Side-chain swaps in a nanobody against a SiaC family protein

The target was a SiaC family regulatory phosphoprotein domain-containing protein from Microscilla, possibly a single domain of it. Its site was a mostly helical surface bearing aromatic and charged side chains, and the binder was a 125-residue nanobody. Nothing was measured in a laboratory, and every structure and outcome was a computational prediction.

Target sequence: MDSLLIKREKYTPYVSFDVNTRVFNIEGESYSDDSDTFYQPITKWLKSYLATNKKSVTLNFKLKYFNTRSSRAFFEILELLEEHVIHKNTKVIVNWYTNVKDVDIIEDGENYKDSFDHLSFNILSQHLV

Starting nanobody sequence: QVQLVESGGGVVQTGDSLMLSCTVSGHSLSRYPAGWFRQTPRKQREFVAAISPRSDKTIYGNSVKGRFTVSRDNAKNMVYLRMNSLKPEDTAVYFCAVFVFMRGRVPRPEDALYWGQGTQVTVSS

In silico complex, binder last:
Amino acid sequence: MDSLLIKREKYTPYVSFDVNTRVFNIEGESYSDDSDTFYQPITKWLKSYLATNKKSVTLNFKLKYFNTRSSRAFFEILELLEEHVIHKNTKVIVNWYTNVKDVDIIEDGENYKDSFDHLSFNILSQHLV
Amino acid sequence: QVQLVESGGGVVQTGDSLMLSCTVSGHSLSRYPAGWFRQTPRKQREFVAAISPRSDKTIYGNSVKGRFTVSRDNAKNMVYLRMNSLKPEDTAVYFCAVFVFMRGRVPRPEDALYWGQGTQVTVSS
Repeated sequence: MDSLLIKREKYTPYVSFDVNTRVFNIEGESYSDDSDTFYQPITKWLKSYLATNKKSVTLNFKLKYFNTRSSRAFFEILELLEEHVIHKNTKVIVNWYTNVKDVDIIEDGENYKDSFDHLSFNILSQHLV
Repeated sequence: QVQLVESGGGVVQTGDSLMLSCTVSGHSLSRYPAGWFRQTPRKQREFVAAISPRSDKTIYGNSVKGRFTVSRDNAKNMVYLRMNSLKPEDTAVYFCAVFVFMRGRVPRPEDALYWGQGTQVTVSS
């Protein structure tokens, strides 16, 4: 199955889910009013990929800003990954990159981490490019 | 599709109590924080109260603290706002809201995932 690549646009992030490296990236800003439409094909792709995958996956979030609809979409993505860990006995690493001054993004990362006991969820404070 | 429907609004006197209810359909409330905002004409929505999914944490706006109580019944998929010692300043349209996460800061309108249609509360002096 082909890798998923979505270019960054004004209201939507860069998305790169590479099947060869198994490194998945969501990067930039996500505040489209139509975020559900943007994320639906991403979650559909991920369901298809995880149906046959037995190897480890790394997911990186490198977000400067996101709205509430995007936050719900990230929750769904993480639910899929956690179910994959549980049912396939695989390892999924999630890296949540933050700027040290962005209290909301840090707090959201902590909330995601606390919600998913079976994910290796790392909150990494650094400057976002 | 998700719907939030408020009920319990009406006209009351200064000093009265009133209970608002919010029924959520099309979405399980049990994993999500929920709460209340209010709005008067020509003003932005003001935060009133929020409650965590398991009711172990509540946040109140300064103007209602000590007078209002937010609660929930996850089995009925409902959120409540008990309003005591009502003042004319409490006159507003009250909106139910659902959030993704409970944060340490006071919720803003853009933090809401879903909104109700609103119910009018009028407090006569």

Residues were numbered sequentially along each chain, with no antibody scheme. At the start, the binder's CDR3 loop made most of the contact. Its Val100 and Phe101 lay against the target's helices, while its Arg103 and Arg105 paired with the target's Asp108 and Asp104. Each trial made one or more swaps in the running best, initially this starting design.

Trial 1 made Phe101Leu in CDR3, and the variant was predicted to bind the target about as well as the running best. The phenylalanine had rested against the target's Phe75, Asn111 and Tyr112. Leucine gave up Phe75 but reached Phe66 and Asp108. Elsewhere the binder's Arg31 found the target's Ser115, while contacts with the target's Thr68 were lost. Gains and losses may have cancelled, and the swap was not kept.

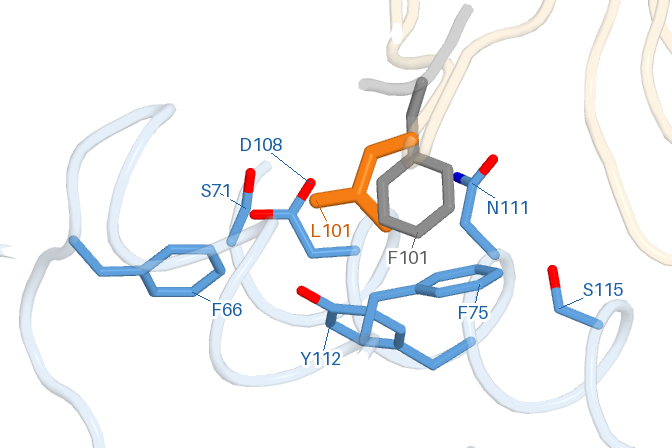
Phe101Leu near the target's Phe66, Phe75, Asn111 and Tyr112, with the old side chain gray, the new one orange and target residues blue. These views use one predicted model apiece and draw its polar contacts as dashes; some don't hold up in repeat predictions, and the text doesn't count them.

Trial 2 combined Met102Leu and Gly104Ser in CDR3, and recognition of the target was predicted to improve. Position 102 only grazed the target's Asn111, before and after. Serine retained the glycine's backbone hydrogen bond to the target's Glu107 and added one from its side chain. A small hydroxyl donor suits a carboxylate, making this a plausible source of the gain, though neither swap was tested alone. Both entered the running best.

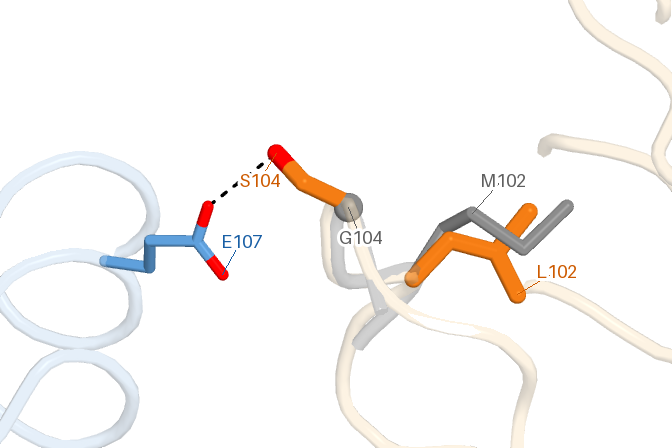
Gly104Ser and Met102Leu, shown with the target's Glu107.

Trial 3 made Tyr32His in CDR1 with Arg108Phe and Leu113Ile in CDR3, which seemed to leave predicted complex formation unaffected. Histidine traded the tyrosine's hydrogen bond and packing with the target's Arg72 for contact with Phe75. Isoleucine still touched Arg72 but let go of Thr68 and Arg69, and the binder's position 108 stayed clear of the target. A new hydrogen bond from the binder's Tyr114 to Arg72 may have helped compensate. None was kept.

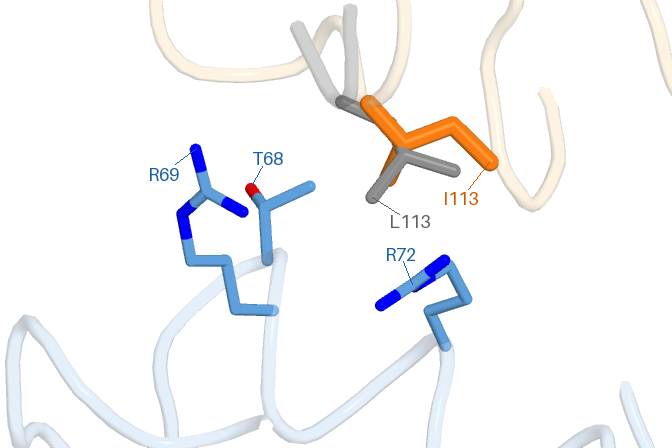
Leu113Ile beside the target's Thr68, Arg69 and Arg72.

Trial 4 made Phe101Leu on the updated running best, and predicted affinity fell sharply. Leucine again left the target's Phe75, this time reaching Ser71 and Asp108 but not Phe66. The binder's Arg31 also lost Phe75, and its Tyr32 and Glu110 lost hydrogen bonds to the target's Arg72 and Thr68. The contrast with trial 1 suggested that this swap depended on its surroundings. It was dropped.

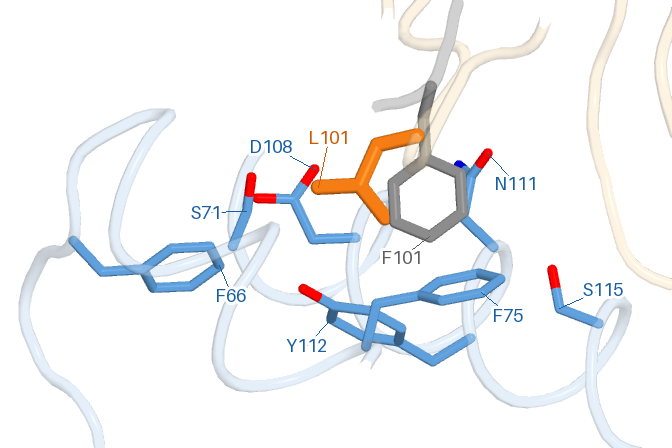
Phe101Leu among the target's Phe66, Ser71, Phe75, Asp108, Asn111 and Tyr112.

Trial 5 made Ser104Leu, which in silico lowered affinity greatly. The backbone hydrogen bond to the target's Glu107 survived, but the hydroxyl's bond gave way to simple packing. A bulky nonpolar group was probably a poor neighbor for a carboxylate, so serine stayed.

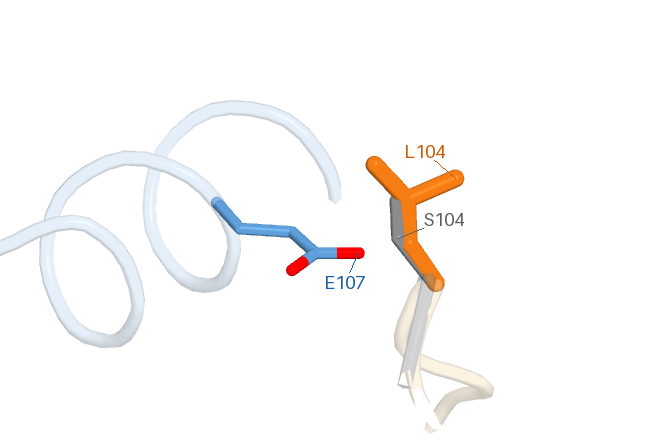
Ser104Leu next to the target's Glu107.

Trial 6 combined Tyr32Trp, Phe101Leu and Asp111Glu, and with these in place, modelled binding was stronger than for the running best. The nanobody shifted on the target. Tryptophan left the target's Arg72 for Phe75, while leucine vacated Phe75 and settled among Phe66, Ser71, Asp108, Asn111 and Tyr112. The binder's Glu111 made only glancing contact. In CDR1, His27 gained a hydrogen bond to the target's Glu79 and Arg31 a salt bridge to Glu83, although the binder's Arg105 lost its bridge to the target's Asp104. Tryptophan may have covered the aromatic surface that leucine left open, but no swap could take the credit alone. All three were carried forward.

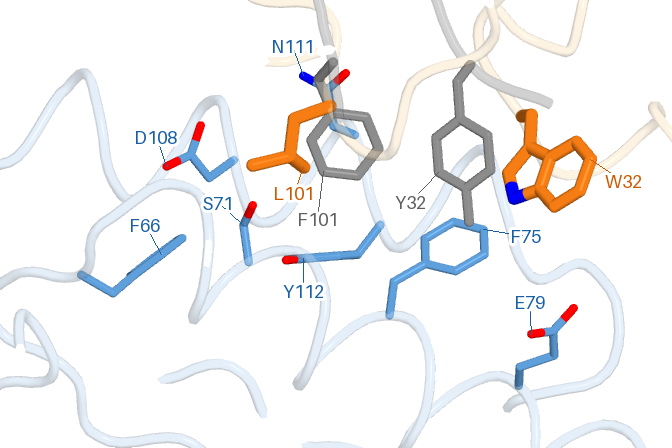
Phe101Leu and Tyr32Trp with the target's Phe66, Phe75, Glu79 and Tyr112.

Trial 7 made Ser104Asp, and the variant was predicted to be a far worse binder than the running best. The backbone bond to the target's Glu107 remained, but a negative charge now sat beside that glutamate in place of a hydrogen bond donor. Repulsion was the likely cause, and the binder's Glu110 also lost its backbone bond to the target's Arg72. Serine was retained.

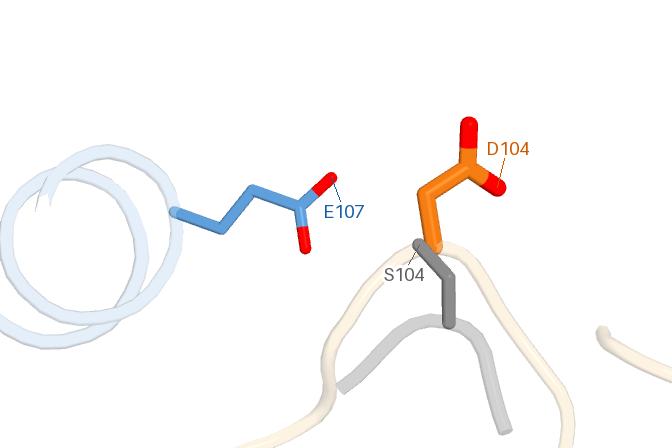
Ser104Asp next to the target's Glu107.

Trial 8 made Arg54Val in CDR2 with Ser104Gly and Leu113Val, and recognition was predicted to deteriorate severely. No reliable complex emerged, so only the old contacts could be read. Arginine had held the target's Asp114 and Asp117, serine had bonded to Glu107, and leucine had leaned on Arg72. Removing a charge pair and a hydroxyl together may have cost too much, but the blame could not be divided. All were discarded.

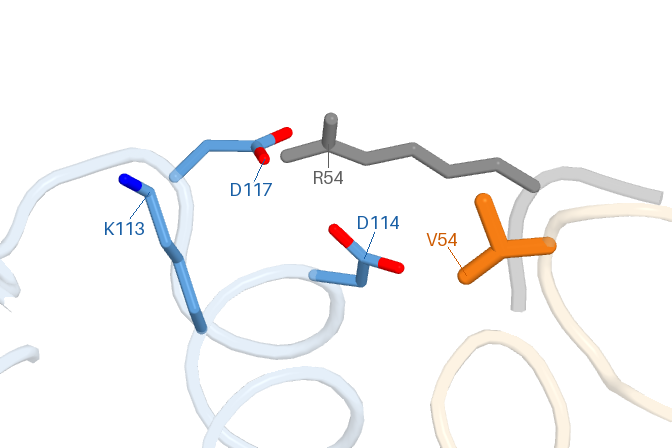
Arg54Val with the target's Lys113, Asp114 and Asp117.

Trial 9 combined Leu102Met, Ser104Asn and Glu111Ile, which appeared to disfavor complex formation in the prediction. Methionine preserved the backbone bond that leucine now made to the target's Asn111, asparagine preserved the bonds to Glu107, and isoleucine merely brushed Thr68. These local contacts did little to explain the decline. Farther away, the binder's Arg31 lost salt bridges to the target's Glu79 and Glu83, and its Lys57 lost one to Glu107, which may have mattered more. The swaps were not kept.

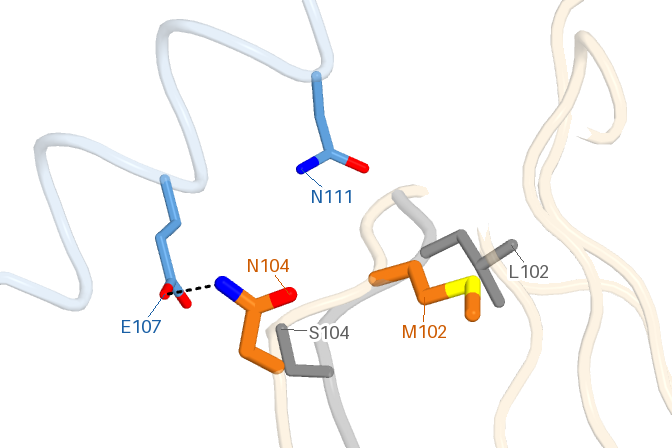
Ser104Asn and Leu102Met with the target's Glu107 and Asn111.

Trial 10 made Val100Ile in CDR3, and predicted affinity fell. Isoleucine kept the valine's contacts with the target's Ser71, Arg72 and Phe75 and extended to Tyr112. However, the binder's Glu110 and Ala112 lost their backbone hydrogen bonds to Arg72. The extra carbon may have nudged the loop out of position, and valine stayed.

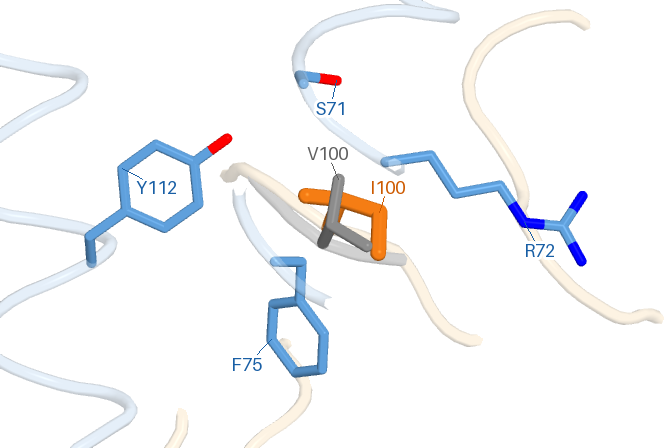
Val100Ile among the target's Ser71, Arg72, Phe75 and Tyr112.

Trial 11 made Pro53Leu in CDR2 with Arg103Tyr and Ser104Ile, which in silico lowered affinity drastically and left the placement of the nanobody uncertain. Proline had only skimmed the target's Asp114 and Ser115, but arginine had paired with Asp108 and serine with Glu107. Stripping a positive charge and a hydroxyl from this acidic patch was a plausible cause, though not an isolated one. None was kept.

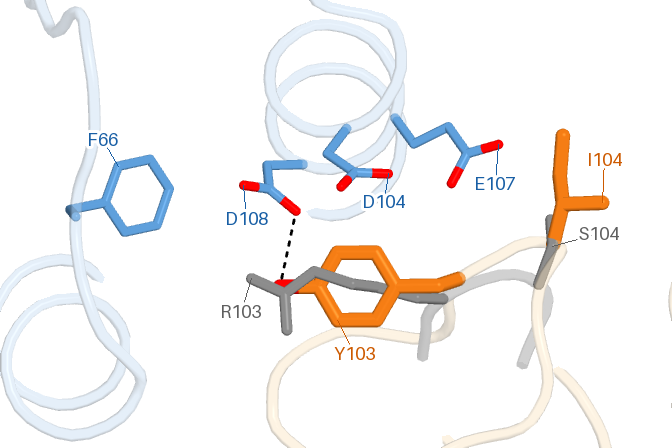
Arg103Tyr and Ser104Ile with the target's Asp104, Glu107 and Asp108.

Trial 12 combined Pro53Lys, Val100Pro and Leu101Ile, and modelled binding was much weaker than for the running best. There was no dependable structure to inspect. Valine and leucine had together covered the target's Phe66, Phe75 and Tyr112, so reshaping both may have spoiled the central fit. The lysine's part was unknown, and all three were dropped.

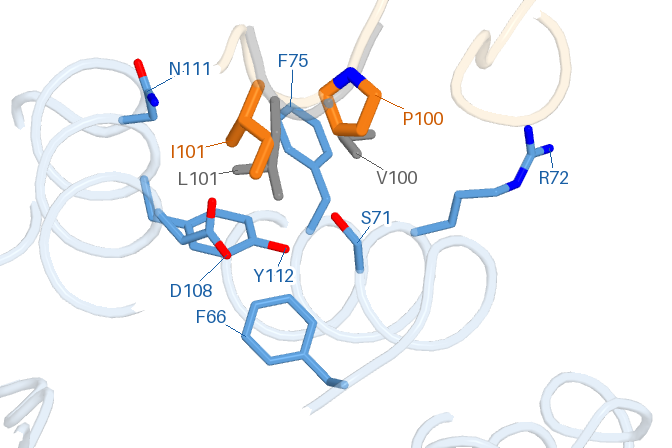
Leu101Ile and Val100Pro with the target's Phe66, Arg72, Phe75 and Tyr112.

Trial 13 made Val100Pro alone, and the variant was predicted to be a much poorer binder. Proline touched the same target residues as valine, Ser71, Arg72 and Phe75, while the binder's Arg54 lost its hydrogen bond to the backbone of the target's Asp114. This hardly accounted for so large a drop. Proline restricts the backbone and lacks an amide hydrogen, so it may have strained CDR3. Valine remained.

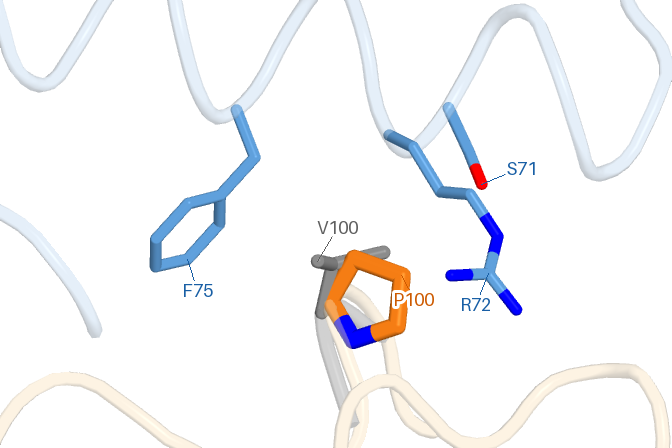
Val100Pro against the target's Ser71, Arg72 and Phe75.

Trial 14 made Glu111Trp in CDR3, and recognition was expected to deteriorate greatly. Glutamate had lightly touched the target's Thr68 and Arg72, whereas tryptophan lay against Thr68. The binder's Lys57 lost its salt bridge to the target's Glu107, but its Arg103 gained one to the target's Asp104, so the contacts gave no clear explanation. An acid near Arg72 may have suited the site better than a large ring. Glutamate stayed.

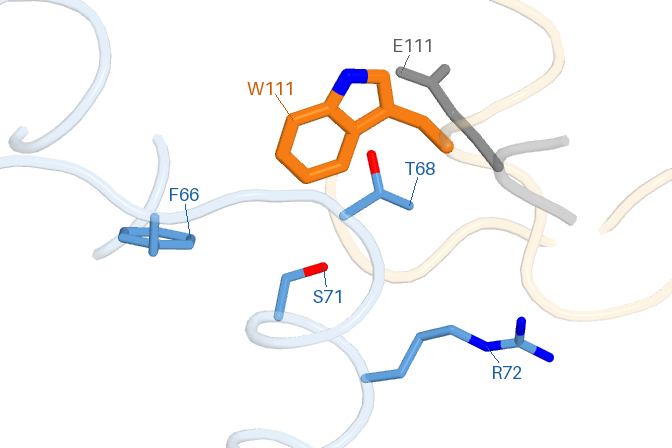
Glu111Trp near the target's Thr68, Ser71 and Arg72.

Trial 15 combined Arg31Lys in CDR1 with Val100Trp and Leu101Phe, which seemed to strongly disfavor the predicted complex. No credible binding arrangement was found. Arginine had bridged the target's Glu79, Glu82 and Glu83, a spread that lysine's single amino group might not match. Two aromatic rings may also have crowded the space around the target's Phe75 and Tyr112. These effects could not be separated, and the swaps were discarded.

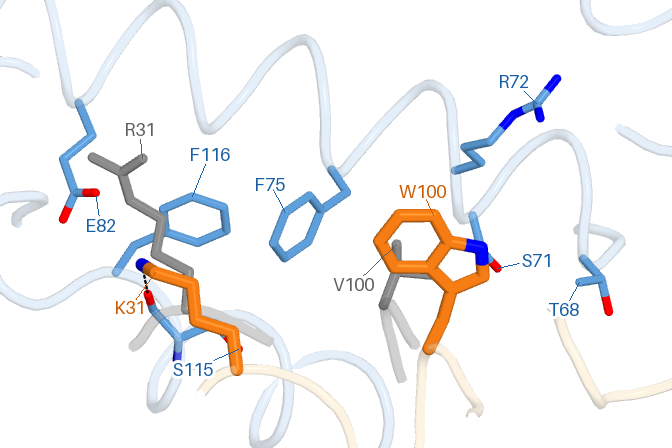
Arg31Lys and Val100Trp with the target's Arg72, Phe75, Glu82 and Phe116.

Trial 16 made Arg54Lys in CDR2, and predicted affinity rose. Lysine kept the arginine's packing and hydrogen bond at the target's Asp114 and its salt bridge to Asp117, and it added a salt bridge to Asp114. Its compact charged tip may have fitted between the two aspartates more comfortably. The swap joined the running best.

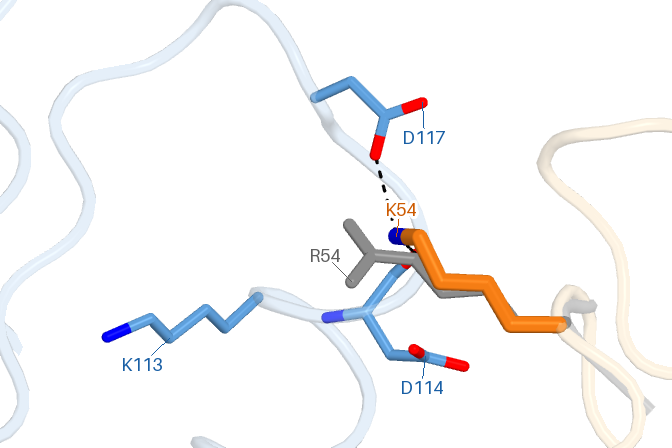
Arg54Lys with the target's Lys113, Asp114 and Asp117.

Trial 17 made Lys54Arg and Leu101Ile, which in silico lowered affinity steeply. Arginine this time reproduced all the lysine's contacts, so the added salt bridge was evidently not unique to lysine. Isoleucine lost the target's Ser71 while keeping the leucine's other neighbors. Branching closer to the backbone may have worsened the fit, but undoing the previous swap probably contributed too. Neither was kept.

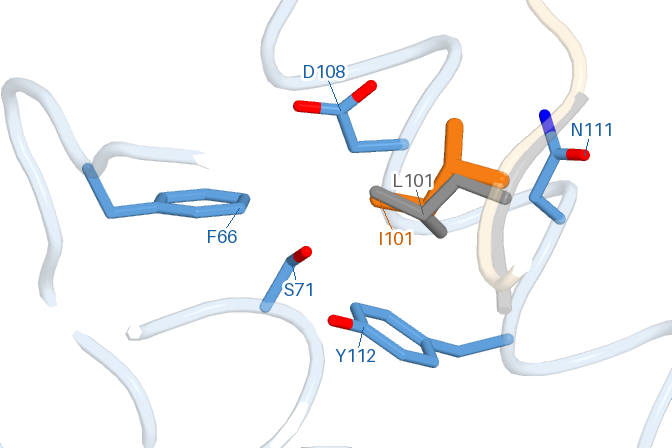
Leu101Ile among the target's Phe66, Ser71, Asp108, Asn111 and Tyr112.

Trial 18 combined Pro33Ala in CDR1 with Leu101Ala, and modelled binding was far weaker than for the running best. Position 33 lost its faint touch on the target's Ser115, and Ala101 reached only Asn111, abandoning Phe66, Ser71, Asp108 and Tyr112. The binder's Arg31 and Lys54 also lost salt bridges to the target's Glu83 and Asp114. The emptied pocket seemed the likelier cause, although the proline may have helped shape CDR1. Both swaps were dropped.

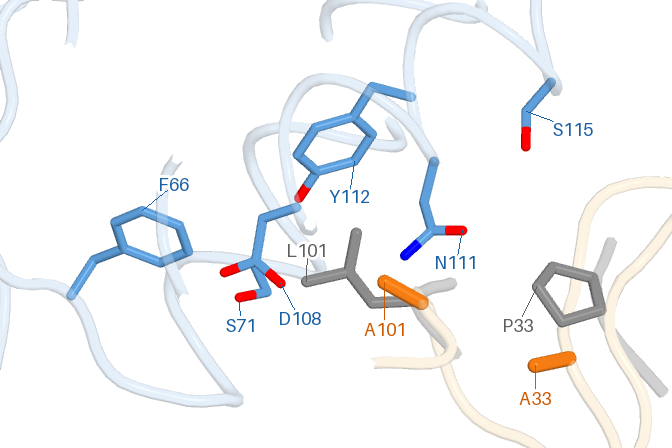
Leu101Ala and Pro33Ala with the target's Phe66, Asn111, Tyr112 and Ser115.

The overall best was the design from trial 16, carrying Tyr32Trp, Arg54Lys, Phe101Leu, Met102Leu, Gly104Ser and Asp111Glu. It was predicted to bind far better than the start, with a confidently modelled interface.

Final nanobody sequence: QVQLVESGGGVVQTGDSLMLSCTVSGHSLSRWPAGWFRQTPRKQREFVAAISPKSDKTIYGNSVKGRFTVSRDNAKNMVYLRMNSLKPEDTAVYFCAVFVLLRSRVPRPEEALYWGQGTQVTVSS

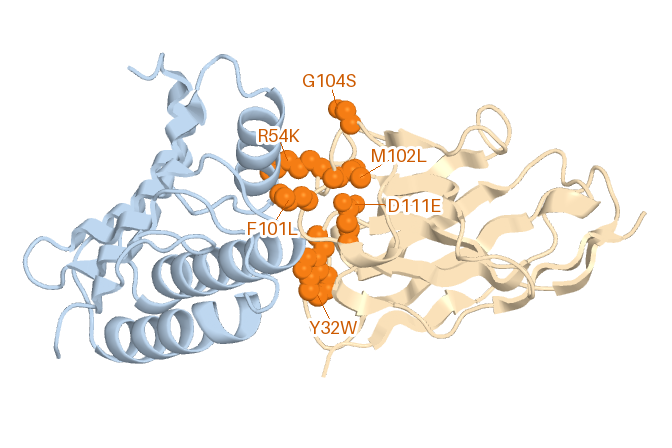
The whole final complex, with the target pale blue, the binder pale orange and side chains that differ from the start as orange spheres.

Overall, the predictions favored a closely fitted nonpolar center ringed by partners for the target's acids. At the center, the binder's Val100 lay against the target's Ser71, Arg72 and Phe75, its Trp32 covered Phe75, and its Leu101 filled the space by Phe66 and Tyr112. Leucine at 101 was favored only when it arrived with Trp32 and Glu111. Around this center, the predictions favored positive side chains on the binder: Arg31 for the target's Glu79, Glu82 and Glu83, Lys54 for Asp114 and Asp117, Lys57 for Glu107, and Arg103 and Arg105 for Asp108 and Asp104. Of these, only position 54 was changed alone. The target's Glu107 was also best served by a small, neutral hydrogen bond donor, serine, at binder position 104.

The predictions argued against leucine or aspartate at binder position 104, isoleucine or proline at 100, and tryptophan at 111. Isoleucine or alanine at 101 also fared badly, though only in combinations. Added contact was a poor guide by itself, since several larger side chains touched more of the target while polar bonds were lost and predicted binding weakened.